# Shaping a Minibinder Against a Flavobacterium Panacea Domain-Containing Protein

Target sequence: MTYTPITIATYFLQKEKDNRTITPMKIIKLVYIAQGWYLALKNGNSLISENAEAWKYGPVIPSLYDRFRNWGSSVINEIPNIDTSIIEKDDLEVLDDVWNNYGDKSGIQLSGKTHEPNTPWSKTWEKARETTKKEDLIIPNSLIMQHYQNLLSVK

Starting 68-residue binder: MDRLLRRIMREFGLSDSFEDEVLRIMEEIFWNIFAAGSPGHDDDDFDDDDLDEDEFIEEFAEKWDAAR

Folding the sequences together gives this model.
């Protein structure tokens, strides 16, 4: 099932009792990574209703950037009033696995993982630099899916 | 970023117990770089994407000293 990025972000924010570790950078990268695993595990079905974009310093979900940018590098100290009970149980299982594997990492660590060569971000950024077209900044879900499918096949 | 983290830890002689504080300060610096380069500077949108590590480490040193 497909949800708004803010719905998925709100679910992750709810995972911490005090929300002591989640900064704007961290939540943006967690939702991006969750989209990637979901695409790979659910046959290319999208978790989020929006596309990620390749910005100079990594992949971004623009609606999340706009929503949380006021916290800067500080921990987000509120939980949005969004109903996360609408998330299907099978989809929660994917989100919980993402949290268990990535939730203890900082925003800058997650940013480093998604800003590497040979990633959906790098391929999109290099193409956009060649064409200089802003629409080419959109990271195709097919590139994201392929990347995370390859990570599954390693193990 | 992993290489930059290790370089900072080495240059400042920091044990692993400081890693979380180092990462937090690095994220503060990186967020400011990221936000300053957000959509609104369209003249060089597709410019060189090299991070200047020496400048980054200089800013880290200032913030590290201020946190002490």
């Amino acid at each position: 099932m497909t949800y708004t990025p803010i719905t998925i972000a709100t679910y992750f924010l709810q995972k911490e009792k005090d929300n002591r570790t989640i900064t704007p950078m961290k939540i943006i990268k967690l939702v991006y990574i969750a989209q990637g695993w979901y695409l790979a595990l659910k046959n290319g079905n999208s978790l989020i209703s929006e596309n990620a974009e390749a910005w100079k310093y990594g992949p971004v979900i623009p609606s999340l950037y706009d929503r949380f940018r006021n916290w800067g590098s500080s921990v987000i100290n509120e939980i949005p009033n969004i109903d996360t009970s609408i998330i299907e149980k099978d989809d929660l299982e994917v989100l919980d696995d993402v949290w268990n594997n990535y939730g203890d990492k900082s925003g800058i660590q997650l940013s480093g993982k998604t800003h590497e060569p040979n990633t959906p971000w790098s391929k999109t950024w290099e193409k956009a630099r060649e064409t200089t077209k802003k629409e080419d900044l959109i990271i195709p879900n097919s590139l994201i899916m392929q990347h995370y499918q390859n990570l599954l096949s390693v193990k | 970023m992993d290489r930059l983290l290790r370089r900072i830890m080495r240059e400042f002689g920091l044990s692993d117990s400081f890693e979380d504080e180092v990462l937090r300060i690095m994220e503060e610096i990186f967020w400011n770089i990221f936000a300053a380069g957000s959509p609104g500077h369209d003249d060089d949108d597709f410019d060189d994407d090299d991070l200047d590590e020496d400048e980054f480490i200089e800013e880290f040193a200032e913030k590290w000293d201020a946190a002490r």

The site on this Panacea domain-containing protein has two parts. The binder's second helix lays F30, W31 and F34 across a largely hydrophobic surface formed by target M25, Y57, Y65 and I108, while its E27 hydrogen-bonds to target T23. The following binder loop reaches target W55, R129 and K134. All structures and effects on binding described here are computed, not measured.

## The helix and its adjoining loop

Round 1 tries E27R/A35T/D49E on the starting design, and predicted binding falls sharply. The variant cannot be placed reliably on the target. Binder E27 normally hydrogen-bonds to the backbone of target G107 and I108 as well as to T23, and arginine probably cannot imitate that carboxylate, although the other replacements may contribute.

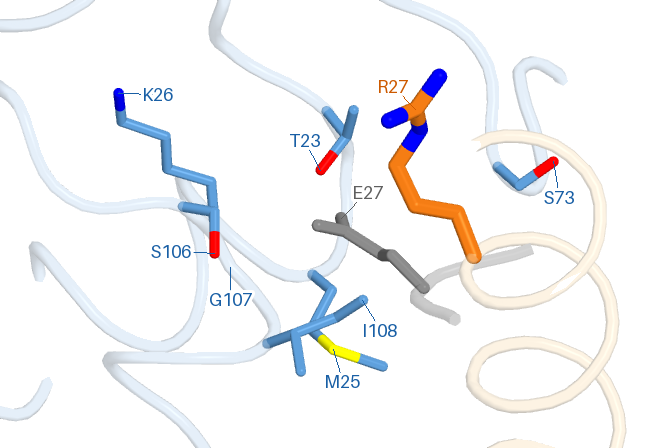
E27R near target T23, G107 and I108, with the old side chain gray, the new one orange and target residues blue. These views use one predicted model apiece and draw its polar contacts as dashes; the discussion ignores those that don't recur across predictions.

Should D45T/F46W be adopted in round 2, the target is expected to be held about equally tightly. Tryptophan keeps phenylalanine's contacts with target A128, R129, T132 and L137, while threonine gives up a salt bridge to target K134. The starting design remains the current lead.

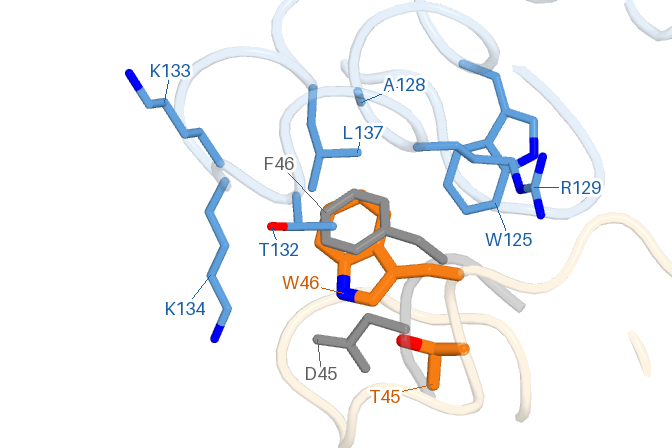
F46W and D45T beside target A128, R129, K134 and L137.

Round 3 sets M1L/P39I/D45R against the current lead: the variant is predicted to bind more weakly. Its position is uncertain, so its contacts cannot explain why. One possibility is repulsion, since arginine replaces an aspartate paired with target K134.

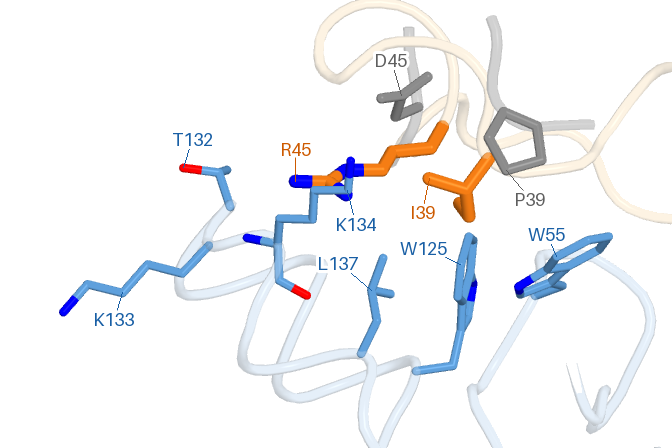
D45R and P39I near target W55 and K134.

In round 4, D2E/S38A/D47S pushes predicted binding upward. Binder S47 hydrogen-bonds to target K56, which aspartate only grazed, and binder F46 gains contact with target W125, although the bridge to target K134 disappears. Binder A38 still rests on target W55, and E2 makes no lasting contact. The serine is a plausible contributor, and all three replacements carry forward.

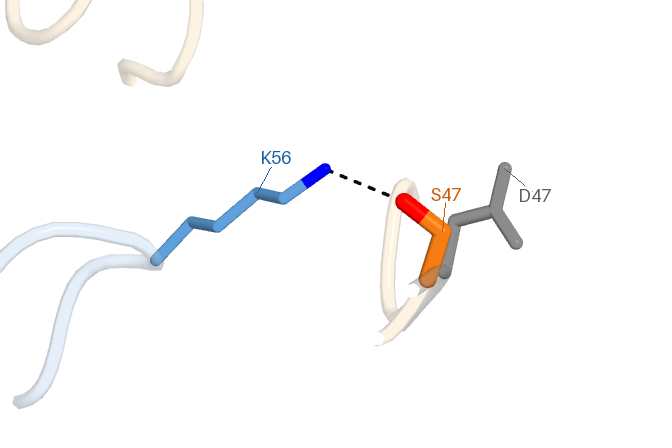
D47S beside target K56.

The affinity of round 5's E27F/A35T/P39F variant is estimated to be far below the current lead's. No dependable complex emerges. Phenylalanine cannot accept the hydrogen bonds of binder E27, and a second ring may fit poorly where P39 meets target W55 and L137.

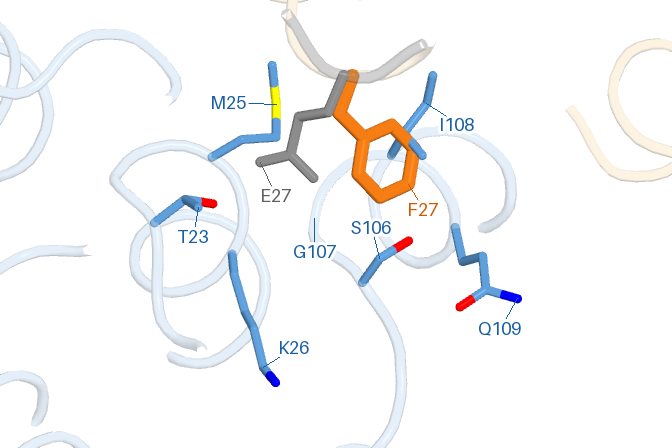
E27F, laid onto the earlier design's pose, near target T23, G107 and I108.

Incorporating L23I/D42S/F46Y in round 6 is predicted to reduce affinity. Binder I23 only skims target I108 and Q109, and Y46 loses phenylalanine's seat against target W125, A128, R129 and T132. The serine bond to target K56 also goes. A new salt bridge from binder D49 to target R129 apparently does not compensate.

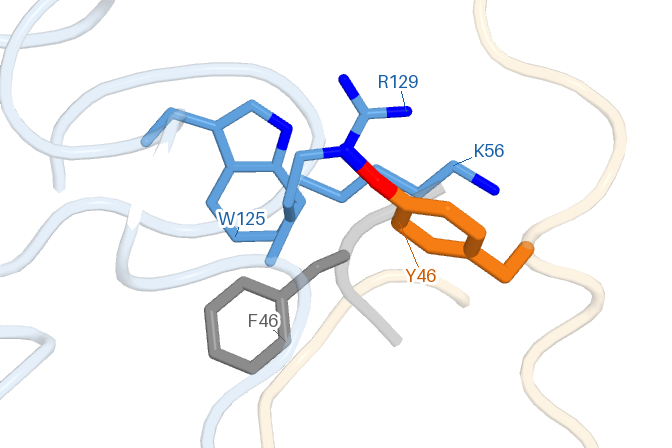
F46Y near target K56, W125 and R129, with the old binder laid onto the new pose.

With M26L/H41D/D42Q in round 7, modelled binding goes down. Leucine, shorter than methionine, scarcely reaches target I108, and binder position 41 loses its backbone hydrogen bond to target K134. Either loss could matter, while position 42 remains marginal.

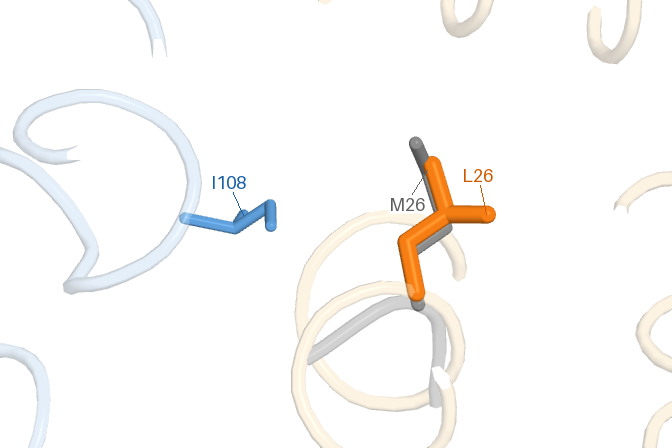
M26L beside target I108.

Should L23F/W31R/S47K be adopted in round 8, the target is expected to be held far more weakly. The modelling settles on no clear arrangement. Arginine is probably a poor substitute for binder W31, whose broad ring lies against target P24, M25, Y65 and R69, and lysine at 47 would bring a like charge toward target K56.

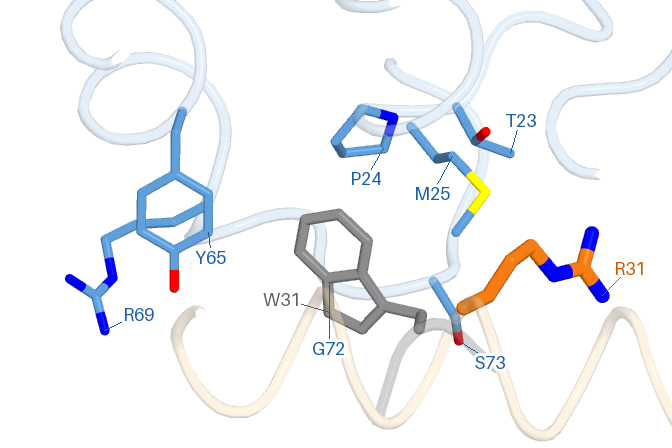
W31R among target P24, M25, Y65 and R69.

Round 9 compares R3K/E19L/F46W with the current lead: the variant is predicted to bind more tightly, and takes its place. Binder W46 spans target W125, A128, R129 and T132 and adds L137, while K3 and L19 make no persistent contact. Binder L23, A35 and S47 also gain contacts. The larger ring may help, but F46W brings no net gain in round 2, so any benefit seems to depend on the surrounding sequence.

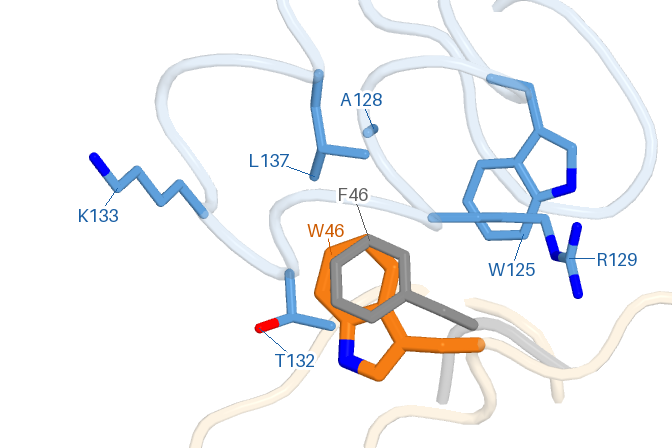
F46W among target W125, A128, R129, T132 and L137.

## The helix face and the turn beside it

In round 10, F30L/F34D/D48I pushes predicted binding steeply downward, leaving no trustworthy placement. Both binder phenylalanines normally lie against target M25 and Y57, where burying an aspartate should be costly. Isoleucine also cannot keep the salt bridge from binder D48 to target R129.

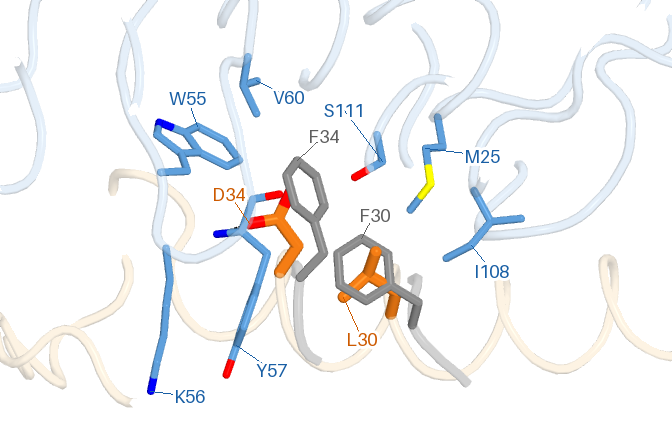
F34D and F30L near target M25, Y57, V60 and I108.

The affinity of round 11's F34S/A35V/D45V variant is estimated to be much lower than the current lead's. Serine merely brushes target Y57, whereas phenylalanine fills the space among target M25, Y57, V60 and Y65. Binder V35 loosens contact with target Y65, and V45 forfeits a salt bridge to target K56. The damage probably involves both helix and loop.

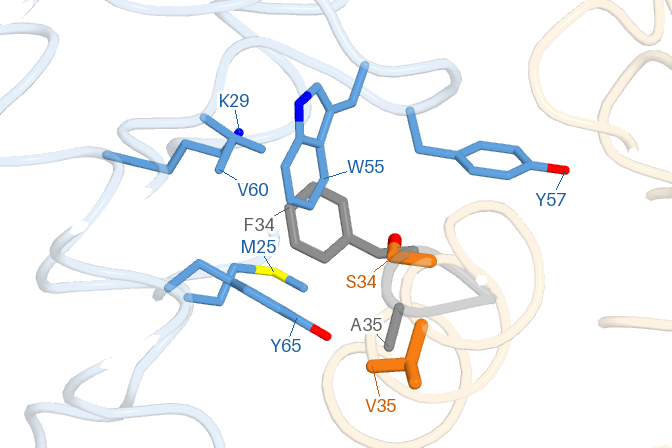
F34S and A35V near target M25, Y57, V60 and Y65.

Incorporating E27P/E28R/D48L in round 12 is expected to reduce affinity greatly. The new contacts are unknown, but proline removes the hydrogen-bonding carboxylate of binder E27 and may distort the helix. The other replacements alter the side chains facing target S73 and R129.

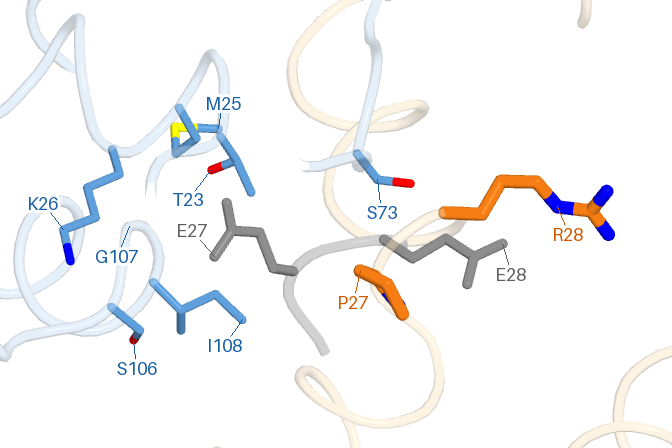
E27P and E28R near target T23, S73 and G107.

With P39M/H41E in round 13, predicted binding stays about level. Methionine keeps proline's contacts with target W55 and L137 and adds W125, while binder position 41 still only grazes target K134. An added contact need not bring a gain, and neither replacement is retained.

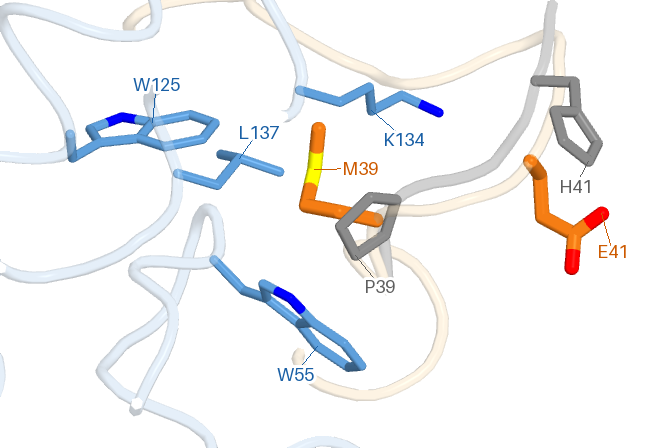
P39M and H41E near target W55, W125, K134 and L137.

Should E28Y/F34L/D48E be adopted in round 14, the predicted hold on the target becomes far weaker. No reliable binding geometry is found. Leucine preserves hydrophobicity at binder position 34, so ring size or shape may matter there, though the accompanying replacements prevent a firm conclusion.

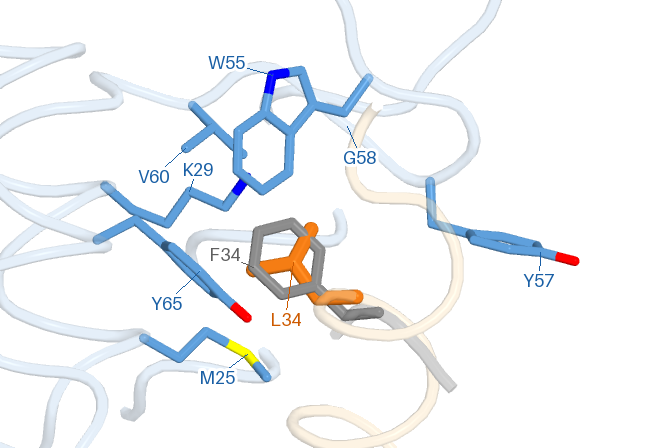
F34L among target M25, Y57, V60 and Y65.

Round 15 weighs E27D/F34E against the current lead: the variant is computed to bind much more weakly. Binder D27 keeps the hydrogen bond to target G107 but loses those to T23 and I108, suggesting that reach matters as well as charge. Binder E34 gains a salt bridge to target K29 but loses contact with target M25, V60 and Y65, apparently a poor exchange.

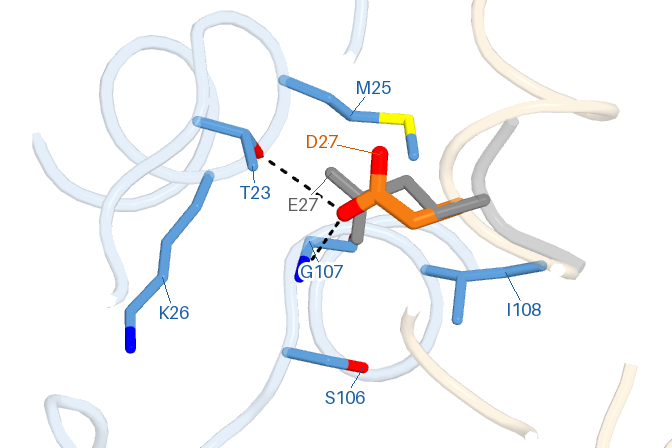
E27D near target T23, M25, G107 and I108.

## The helix end and the loop

In round 16, E28H/G37D/G40Y drives predicted binding far downward. Without a credible complex, the cause is uncertain. Binder G37 lies at the helix end and G40 makes a backbone hydrogen bond to target K134, so larger residues may crowd the target or hinder the turn.

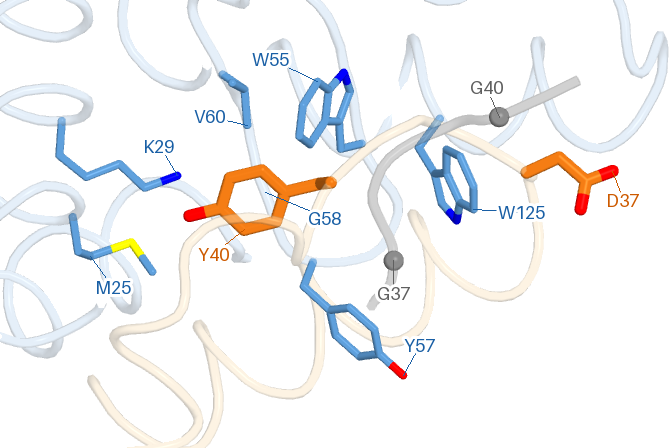
G40Y and G37D, laid onto the earlier design's pose, near target W55, Y57 and W125.

The affinity of round 17's D44F/L51I variant is estimated to exceed the current lead's, and both replacements are kept. Binder F44 exchanges a salt bridge with target K134 for contact with target W125, and I51 newly meets target Y57. These hydrophobic contacts may together outweigh some lost packing at binder E27, A35 and D45.

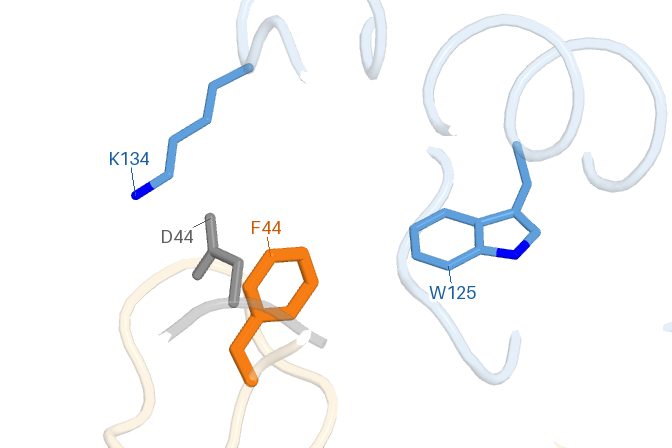
D44F near target W125 and K134.

## The assembled interface

The best design overall carries D2E/R3K/E19L/S38A/D44F/F46W/D47S/L51I, from rounds 4, 9 and 17. It is predicted to bind far better than the start, with a confidently modelled interface.

Final sequence: MEKLLRRIMREFGLSDSFLDEVLRIMEEIFWNIFAAGAPGHDDFDWSDDDIDEDEFIEEFAEKWDAAR

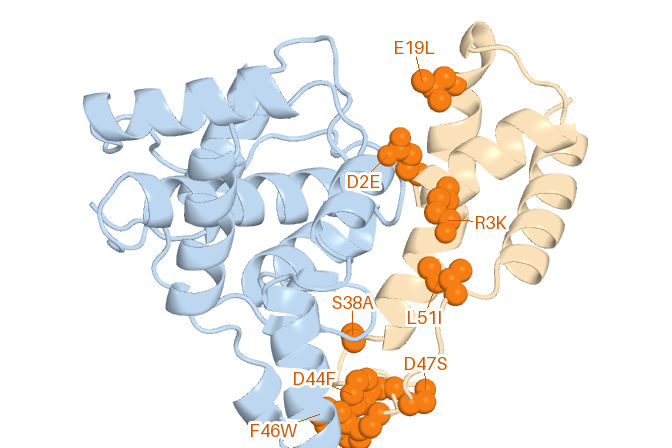
The final complex, with the target pale blue, the binder pale orange and side chains that differ from the start as orange spheres.

On the binder helix, the predictions favor glutamate at 27, long enough to reach target T23 and the G107 and I108 backbone. They favor aromatics at 30, 31 and 34 over the surface around target M25, Y57 and Y65, with binder L23 and M26 covering target I108. In the loop, they favor F44 and W46 against target W125, serine at 47 and aspartate at 45 for target K56, aspartate at 48 beside target R129, and isoleucine at 51 against target Y57.

Because every round combines replacements, these individual preferences remain inferences. With that caution, the predictions argue against shortening or removing binder E27's acidic side chain, exchanging the helix aromatics for smaller or charged residues, replacing E28 or the glycines at 37 and 40, and placing positive charges beside the target's lysines.